Antibody variants against a barstar-domain protein from Arenimonas

An arginine in one of the target's helices lay at the centre of the site, flanked by small alanines, exposed aspartates and a loop containing proline and glycine. The target was a barstar (barnase inhibitor) domain-containing protein from Arenimonas, possibly just one domain of it, and the binder was an antibody Fv. All structures and binding outcomes described here were computed, and none was measured.

Target sequence: MSLHPLQSLLVEPDQSGAFYLTASDLGPLLDAAEGLGFRCVTVDLADCTDKAGLLRQLAAAFAFPPGFGLNWDSLSDALCDLSWLPAEGYVLGLESPGALREDCPDDFATLVAVLEGVSLAWREAGRPFWSFIALPDDEFDALAP

Starting antibody: VH: DVQLKQSGPGLVQPSQSLSITCTVSGFSLTSYLFHWVRQSPGKGLEWLGVIDTEDEPQYNAAFISRLTISKDNSKSQVFFKMNSLQANDTGIYYCGRDNGVFSIDYWGQGTSVTVSS VL: DIQMTQTTSSLSASLGDRVTISCRASQDVKNLLNWYQQKPDGTVKLLIYYASKLNSGVPSRFSGSGSGTDYSLTISNLEQEDIATYFCQQIFSSNPTFGGGTKLEIK

Co-folded model of the target and the binder:
């Protein structure tokens, strides 16, 4: 069975983690992951300005069962479990994080740290967990050499 | 067996305070968030606030200046106190257990509150 | 605040009917939506969370659907015990507002 080039990357657990990318690059990655039968979850953070709203949106997007608890430890535990969403790999797409990053920079940093820890835990289980944080193209243009 | 029992009905004079105790049984108070919601003829259901597993409350902004939500984990009790009641605060006040995903899966029986003019 | 509108305040149906109750949000609530049932005696019960997930112990004749600003609760094969008022609630914003309710009566 031949894989699309993006699919060859996505199946590698050791390559998984949390990454920034342009908003235009997210769609092709999600399409490739869906072609692999991976569990793909997107969260639009455009109107998200605080931790409580973030946790509610993540819980809904991953369909967390009752008992979640709406805190960072519960988020980590649930994302490391996902037994109600069995898959050979996982992809989280975070869209439009600007308001959260501006209003709650410490909470955003904690989110990224939790997602990186989740990827490391899934690596130990031999499955990739990818987190892609989509930034506007102009923000990437500002960082270009 | 999950139960939330609220203290009984109240008649309150204008500008006085309302206090309601929600006593829980059948589960650990420390493992769940707890909501307060009221129901009035003019405004229907209104969310008033929640207290989380770290004992930190969050309030509806319209009530934050006069509302206090607290709890005593050792007594399995959640407390509601609202000051400066007016006639439009008349209604039925409920406590509710959060199922962990911001949905109230068990409700108290309600406390009927009448604020005379 | 996000306004939740249940346009139909009262609805009559016959036993065995399929009933649909609508709820509209003033903005996209990202499927962060609950449905509650309040019986005439005042008891309240969670039916649906995440717009479409059935709460444990709720009969399968209840279902939720919709996305964006438009959501629905459907009761198939209406039973006598379904006499109640039904409320939607969004939990997207910091003030989780409710709809005005739809009272269901059986002819």
């Amino acid at each position: 069975m031949s894989l699309h080039p993006l699919q060859s990357l996505l199946v590698e657990p050791d390559q998984s983690g949390a990454f920034y990318l342009t908003a235009s690059d997210l769609g092709p990655l999600l399409d490739a992951a869906e072609g692999l039968g991976f569990r793909c979850v997107t969260v639009d953070l455009a109107d998200c300005t605080d931790k409580a709203g973030l946790l509610r949106q993540l819980a809904a997007a991953f369909a967390f069962p009752p008992g979640f608890g709406l805190n960072w430890d519960s988020l980590s535990d649930a994302l490391c479990d996902l037994s109600w969403l069995p898959a050979e790999g996982y992809v989280l797409g975070l869209e439009s994080p600007g308001a959260l990053r501006e209003d709650c920079p410490d909470d955003f940093a904690t989110l990224v740290a939790v997602l990186e820890g989740v990827s490391l835990a899934w690596r130990e289980a031999g499955r990739p967990f990818w987190s892609f944080i989509a930034l506007p193209d102009d923000e990437f243009d500002a960082l270009a050499p | 067996d999950v139960q939330l029992k609220q203290s009984g009905p109240g008649l309150v004079q204008p500008s006085q305070s309302l206090s309601i105790t929600c006593t829980v049984s059948g589960f650990s108070l420390t493992s769940y968030l707890f909501h307060w919601v009221r129901q009035s003829p003019g405004k229907g259901l209104e969310w008033l606030g929640v207290i989380d597993t770290e004992d930190e409350p969050q309030y509806n902004a319209a009530f934050i200046s006069r509302l206090t939500i607290s709890k005593d984990n050792s007594k399995s009790q959640v407390f509601f106190k609202m000051n400066s009641l007016q006639a439009n605060d008349t209604g039925i006040y409920y406590c509710g257990r959060d199922n962990g995903v911001f949905s109230i899966d068990y409700w108290g029986q309600g406390t009927s509150v009448t604020v005379s003019s | 605040d996000i306004q939740m509108t249940q346009t139909t305040s009262s609805l009559s149906a016959s036993l065995g009917d399929r009933v649909t109750i609508s709820c509209r949000a003033s903005q996209d609530v990202k499927n962060l939506l609950n449905w509650y049932q309040q019986k005439p005696d005042g008891t309240v019960k969670l039916l649906i969370y995440y717009a479409s997930k059935l709460n444990s112990g709720v009969p399968s004749r209840f279902s939720g659907s919709g996305s964006g600003t438009d959501y629905s609760l459907t009761i198939s094969n209406l039973e006598q015990e379904d006499i109640a008022t039904y409320f939607c609630q969004q939990i997207f914003s910091s003030n989780p507002t409710f709809g005005g309710g739809t009272k269901l009566e059986i002819k």

Residues are numbered sequentially along each chain, not by an antibody numbering scheme. At the start, target Arg56 lay against heavy-chain Phe102 and light-chain Leu32 and formed hydrogen bonds with the backbone of the light chain's CDR-L3 loop. Each variant was built on, and compared with, the template, meaning the best design up to that point.

Variant 1. The replacements were heavy-chain Asn99 to Leu and Phe102 to Tyr, both in CDR-H3. Asn99 had rested on target Pro66, with a backbone-to-backbone hydrogen bond to Gly67, and Phe102 had lain against target Arg56 and Leu70. The modelled interface improved, and this variant became the template. Both new residues kept those contacts, while heavy-chain Leu33 came against target Leu70 and light-chain Tyr49 eased away from target Pro66. Leucine probably suited the nonpolar proline ring better than asparagine did, although the gain could not be assigned to either replacement alone.

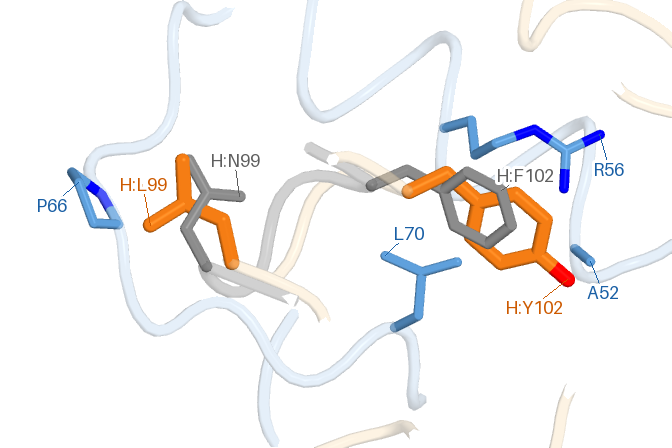
Heavy-chain Asn99 to Leu and Phe102 to Tyr near target Arg56, Pro66 and Leu70, with old side chains in gray, new ones in orange and target residues in blue. In every panel, a dashed line is a polar contact in that particular model; some don't hold up in repeat predictions, and the text doesn't count them.

Variant 2. Heavy-chain Gly100 to Leu, Val101 to Thr and Tyr102 to Phe were made together. Gly100 and Val101 had only grazed target Phe68 and Leu70, with Val101 also near Ala59, while Tyr102 had covered target Arg56 and Leu70. The variant scored far below the template, and the model could not place it reliably. Phenylalanine had been accommodated at position 102 in the starting design, so suspicion fell more on the other replacements, particularly the loss of a small, flexible glycine.

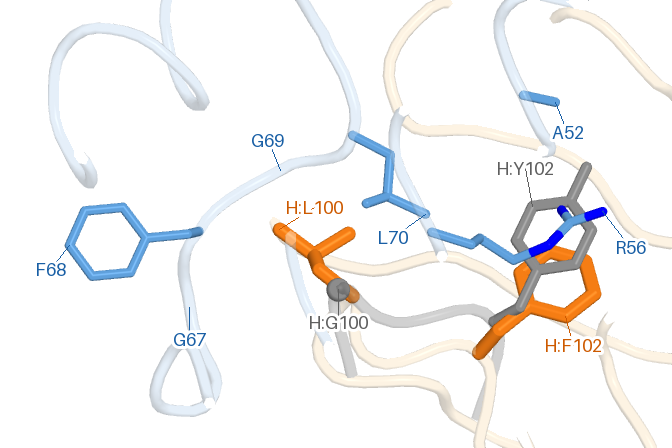
Heavy-chain Gly100 to Leu and Tyr102 to Phe, with target Arg56 and the loop from Gly67 to Leu70.

Variant 3. Heavy-chain Tyr102 to Trp was paired with light-chain Tyr50 to Gly. Tyr102 had sat against target Arg56 and Leu70. Tyr50, in CDR-L2, had covered target Ala59, Ala60 and Ala63 and hydrogen-bonded to the backbone of Ala59 and Phe64. The predicted effect was strongly negative, and no dependable pose emerged. Tryptophan may have been too bulky, or glycine may have left the alanine patch uncovered.

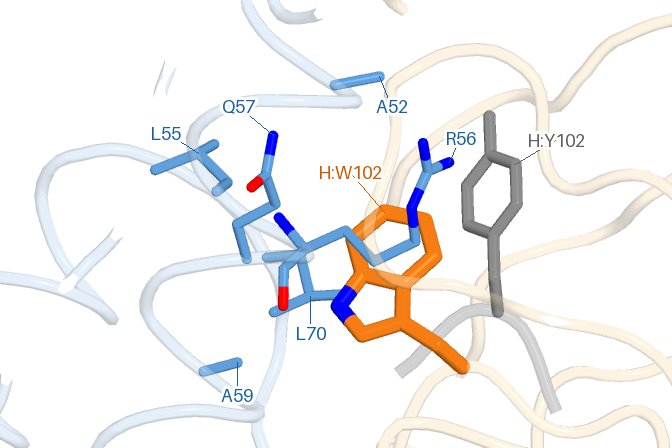
Heavy-chain Tyr102 to Trp among target Ala52, Arg56, Ala59 and Leu70.

Variant 4. This variant carried light-chain Lys30 to Thr and Tyr49 to Leu. Lys30, in CDR-L1, had formed a salt bridge with Asp44 on a target strand, and the framework residue Tyr49 had just brushed target Pro66. By the model, the variant was much less likely to bind, and its position on the target was uncertain. Threonine is short and uncharged, so loss of the salt bridge was a plausible cause, though the framework replacement may have contributed.

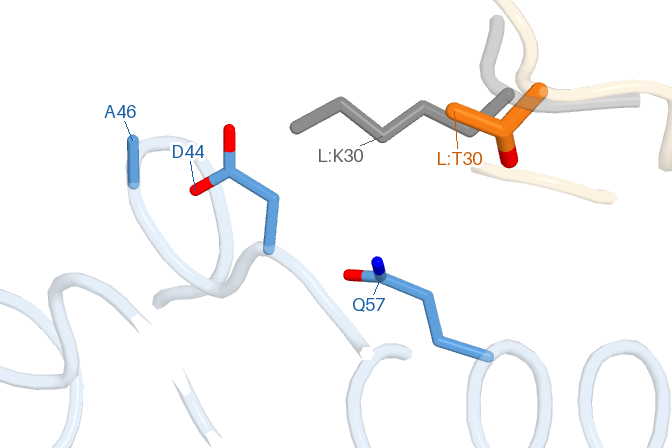
Light-chain Lys30 to Thr beside target Asp44, Ala46 and Gln57.

Variant 5. Light-chain Lys30 to Ile was combined with Phe92 to Ser. Lys30 had paired with target Asp44, while Phe92, in CDR-L3, had lain over target Asp47 and Gln57 and hydrogen-bonded to Arg56 through its own backbone. The modelled interface deteriorated sharply, leaving no trustworthy pose. Removing both a complementary charge and a broad aromatic surface probably left little to hold this edge of the site.

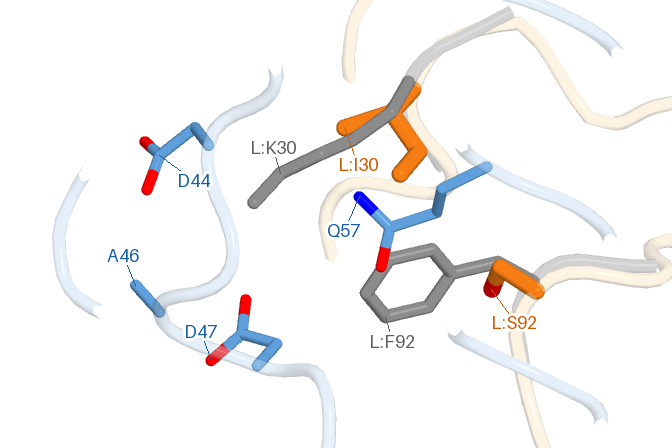
Light-chain Lys30 to Ile and Phe92 to Ser, with target Asp44, Asp47 and Gln57.

Variant 6. CDR-H3 received heavy-chain Leu99 to Arg, Val101 to Tyr and Tyr102 to Arg. Leu99 had met target Pro66 and Gly67, Val101 had skimmed Ala59, Phe68 and Leu70, and Tyr102 had rested on Arg56 and Leu70. The variant was predicted to bind far more weakly, and the model did not settle on a placement. The new arginines would have faced largely nonpolar surface, one of them next to the like charge of target Arg56, and the tyrosine may have added crowding.

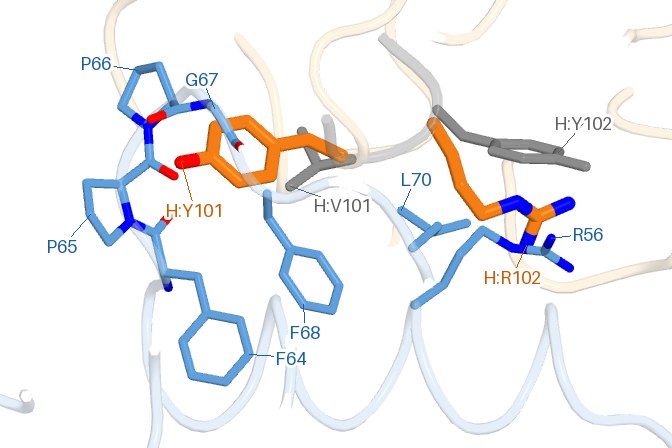
Heavy-chain Val101 to Tyr and Tyr102 to Arg, laid onto the earlier design's pose near target Arg56, Phe68 and Leu70.

Variant 7. The replacements were light-chain Tyr50 to Val and Ile91 to Val. Tyr50 had spanned target Ala59, Ala60 and Ala63, with hydrogen bonds to the backbone of Ala59 and Phe64. Ile91 had leaned on target Arg56 and bonded to it through the backbone. This variant scored far above the template and took its place. Val50 touched only target Ala60, Val91 kept the hydrogen bond without the packing, and light-chain Leu32 lost its contact with target Ala60. These losses did not explain the gain, though smaller side chains may have let the light chain sit more comfortably against the helix.

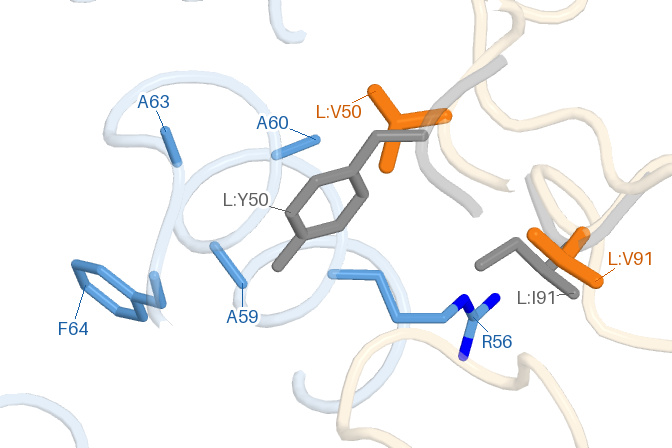
Light-chain Tyr50 to Val and Ile91 to Val, with target Arg56, Ala59, Ala60 and Ala63.

Variant 8. Heavy-chain Glu54 to His accompanied light-chain Lys30 to His. Glu54, in CDR-H2, had made only faint contact with target Asn71. Lys30 had formed its salt bridge with target Asp44 and a hydrogen bond to the backbone of Ala46. The predicted effect was heavily negative, with no reliable pose. Histidine is shorter than lysine and mostly neutral at physiological pH, so it was probably a poor partner for the aspartate, although the loss of Glu54 could also have mattered.

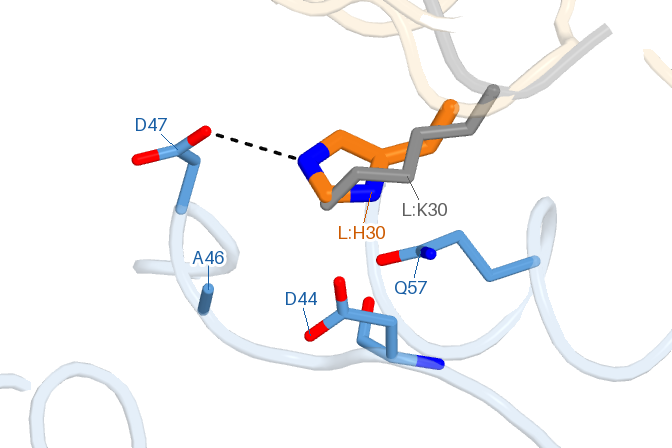
Light-chain Lys30 to His near target Asp44, Ala46 and Asp47.

Variant 9. Heavy-chain Leu33 to Asp was made with light-chain Lys30 to Ser. Leu33, in CDR-H1, had nestled against target Gly69 and Leu70, and Lys30 had engaged target Asp44 and Ala46. The model judged binding far less likely and could not position the antibody with confidence. Aspartate would have set a charge against a nonpolar patch, and serine could not have made the salt bridge, so either might have been responsible.

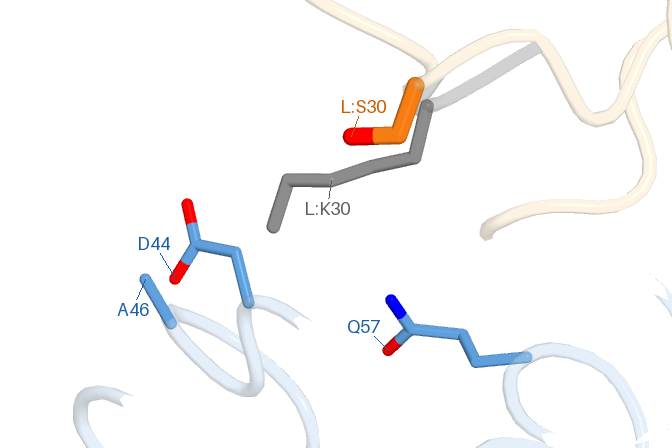
Light-chain Lys30 to Ser, laid onto the earlier design's pose beside target Asp44, Ala46 and Gln57.

Variant 10. Here heavy-chain Gln58 to Ser joined light-chain Val50 to Tyr. Gln58 had grazed target Ala52, and Val50 had rested on target Ala60. The modelled interface deteriorated. Ser58 made no lasting contact, and heavy-chain Val101 drew back from target Ala59, while Tyr50 regained the alanine patch and its hydrogen bonds to the target backbone. The larger ring may have disturbed the neighbouring fit despite its extra contacts, but its effect was not separated from that of Ser58.

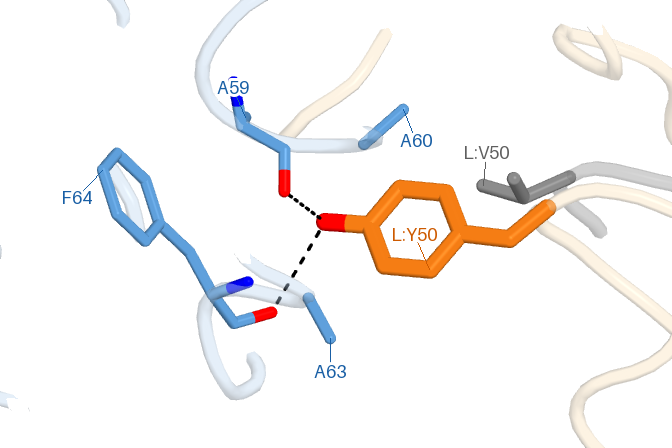
Light-chain Val50 to Tyr over target Ala59, Ala60, Ala63 and Phe64.

Variant 11. The replacements were heavy-chain Gln58 to Tyr and Gly100 to Met. Gln58 had been in slight contact with target Ala52, and Gly100 with target Ala59, Phe68 and Leu70. Predicted binding was much weaker, and the pose was unresolved. As in variant 2, a bulky residue had replaced the glycine, suggesting that CDR-H3 had little room there or needed a backbone shape that glycine adopts easily.

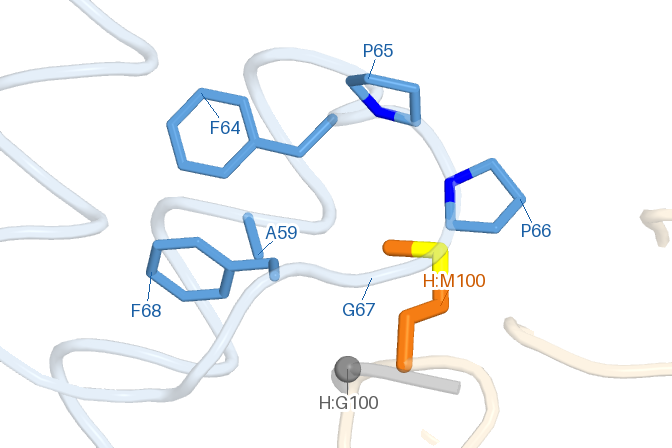
Heavy-chain Gly100 to Met near target Ala59, Phe64, Pro66 and Phe68.

Variant 12. This variant combined heavy-chain Tyr32 to His, heavy-chain Phe34 to Val and light-chain Asn95 to Thr. Tyr32 had lain against target Gly67, and the other two had no steady contact with the target. The predicted effect was positive, and the variant became the template. His32 only brushed Gly67, Val34 and Thr95 stayed clear of the target, and heavy-chain Val101 no longer rested on target Ala59. The contacts did not account for the improvement, which may have arisen within the antibody.

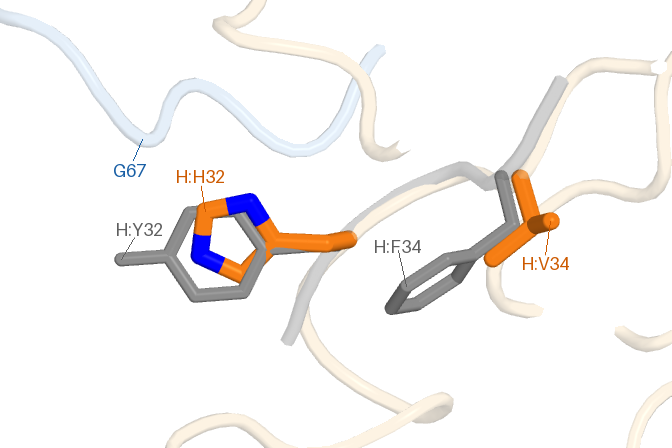
Heavy-chain Tyr32 to His and Phe34 to Val, with target Gly67.

Variant 13. Heavy-chain Leu99 to Met and Gly100 to Met were made alongside light-chain Val91 to Trp. Leu99 had contacted target Pro66 and Gly67, Gly100 had skimmed Ala59, Phe68 and Leu70, and the backbone of Val91 had bonded to Arg56. The variant fell far below the template in the model, with no credible placement. Crowding seemed likely, since the glycine was again lost and a large ring was introduced beside target Arg56.

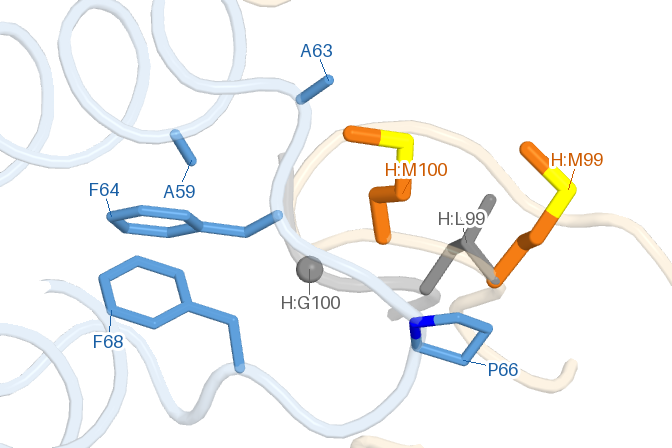
Heavy-chain Leu99 to Met and Gly100 to Met near target Ala59, Pro66 and Phe68.

Variant 14. The replacements were heavy-chain Leu99 to Asp, light-chain Lys53 to Asn and light-chain Phe92 to Tyr. Leu99 had rested on target Pro66 and bonded to Gly67, Lys53 had grazed Ala63 and Phe64, and Phe92 had contacted Asp47, Gln57 and Arg56. The variant was predicted to bind more weakly. Asp99 kept the backbone bond but lost the proline contact, and Asn53 made no steady contact. Tyr92 kept the old contacts and added a hydrogen bond to target Asp47, while light-chain Leu32 returned to target Ala60. Losing nonpolar cover on Pro66 may have outweighed these additions, in keeping with variant 1.

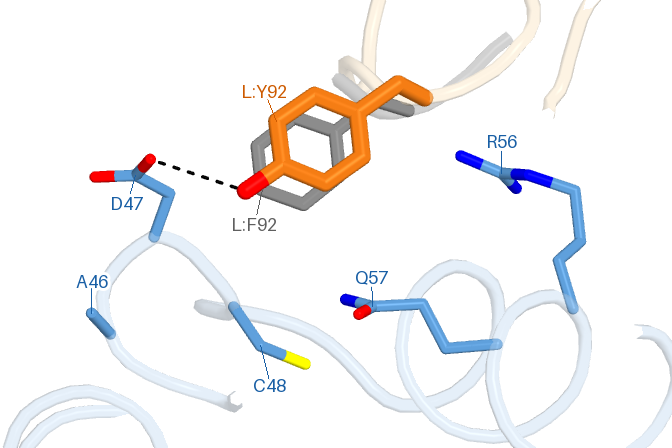
Light-chain Phe92 to Tyr with target Asp47, Arg56 and Gln57.

Variant 15. Light-chain Val50 to Tyr was paired with Val91 to Thr. Val50 had touched target Ala60, and Val91 had made a backbone hydrogen bond to target Arg56. By the model, this variant was less likely to bind. Tyr50 again covered the alanines and bonded to the target backbone, Thr91 kept the bond to Arg56, and heavy-chain Val101 came against Arg56. Together with variants 7 and 10, this suggested that valine suited position 50 better than tyrosine, although that replacement was never tested alone.

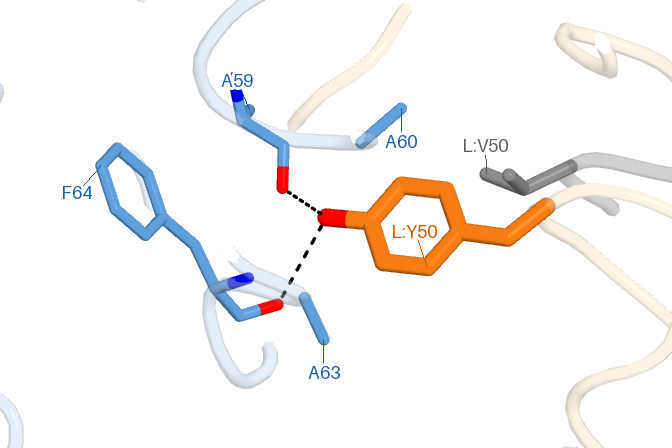
Light-chain Val50 to Tyr beside target Ala59, Ala60, Ala63 and Phe64.

Variant 16. The light chain received Lys30 to Arg, Lys53 to Trp and Val91 to Asp. Lys30 had paired with target Asp44, Lys53 had lightly touched Ala63 and Phe64, and Val91 had bonded to Arg56 through its backbone. The modelled interface deteriorated severely, and no pose could be trusted. Arginine preserved the positive charge, so charge at position 30 was not enough in this combination. Its different shape, the bulk of tryptophan or a partly buried aspartate could each have been the cause.

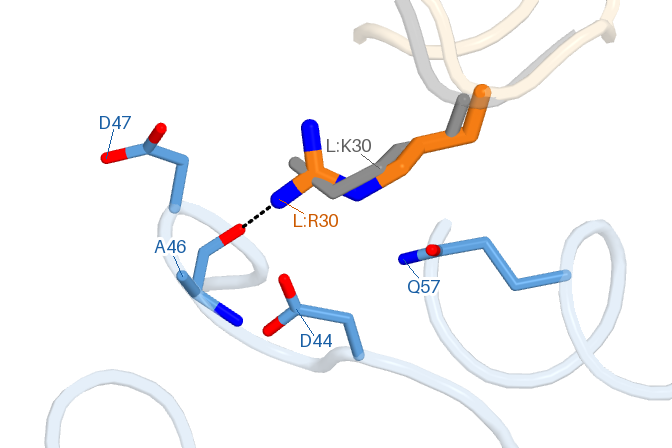
Light-chain Lys30 to Arg near target Asp44, Ala46 and Asp47.

Variant 17. Heavy-chain Leu33 to Tyr was combined with heavy-chain Thr53 to Leu. Leu33 had sat against target Leu70, and Thr53, in CDR-H2, had hydrogen-bonded to target Asn71. The predicted effect was strongly negative, and the antibody's placement was uncertain. Leucine has no hydroxyl to offer Asn71, and tyrosine may have been too large for the space beside Leu70.

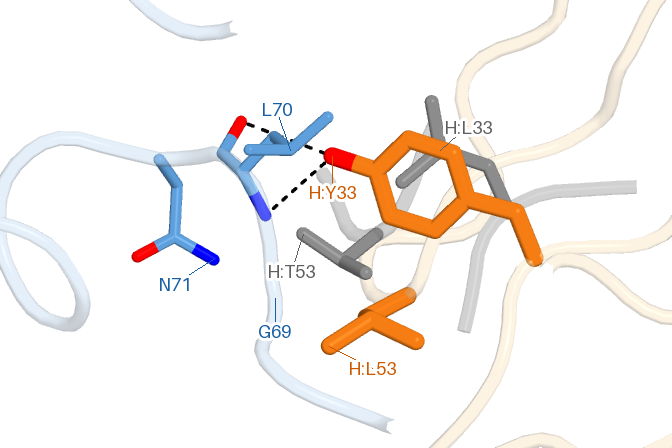
Heavy-chain Leu33 to Tyr and Thr53 to Leu, with target Gly69, Leu70 and Asn71.

The best design overall was variant 12, which scored far above the starting antibody and had a confidently predicted interface. It carried heavy-chain Tyr32 to His, Phe34 to Val, Asn99 to Leu and Phe102 to Tyr, with light-chain Tyr50 to Val, Ile91 to Val and Asn95 to Thr.

Final antibody: VH: DVQLKQSGPGLVQPSQSLSITCTVSGFSLTSHLVHWVRQSPGKGLEWLGVIDTEDEPQYNAAFISRLTISKDNSKSQVFFKMNSLQANDTGIYYCGRDLGVYSIDYWGQGTSVTVSS VL: DIQMTQTTSSLSASLGDRVTISCRASQDVKNLLNWYQQKPDGTVKLLIYVASKLNSGVPSRFSGSGSGTDYSLTISNLEQEDIATYFCQQVFSSTPTFGGGTKLEIK

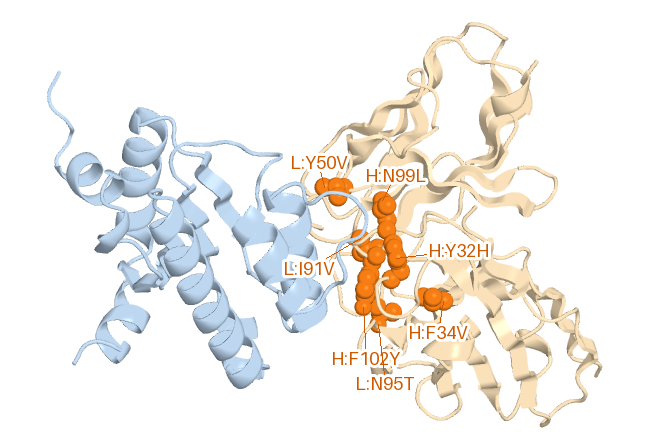
The whole final complex, with the target in pale blue, the antibody in pale orange and the side chains that differ from the start as orange spheres.

The predictions favored a binder that surrounded target Arg56, with a tyrosine ring at heavy-chain 102, leucine at light-chain 32 and backbone hydrogen bonds from light-chain Val91, Phe92 and Ser93. The ring of Phe92 also covered target Asp47 and Gln57. Nonpolar patches were best met by modest aliphatic side chains: heavy-chain Leu99 on target Pro66, heavy-chain Leu33 on target Leu70 and light-chain Val50 on target Ala60. Around them, light-chain Lys30 formed a salt bridge with target Asp44, heavy-chain Glu54 formed one with target Lys51, and heavy-chain Thr53 hydrogen-bonded to target Asn71.

Because replacements always came in groups, the preferences at single positions remained inferences. The predictions favored keeping light-chain Lys30 and heavy-chain Gly100, since every variant that replaced either scored far lower. They also argued against placing charges on the nonpolar patches, putting tryptophan beside target Arg56, or enlarging a side chain merely to add contacts.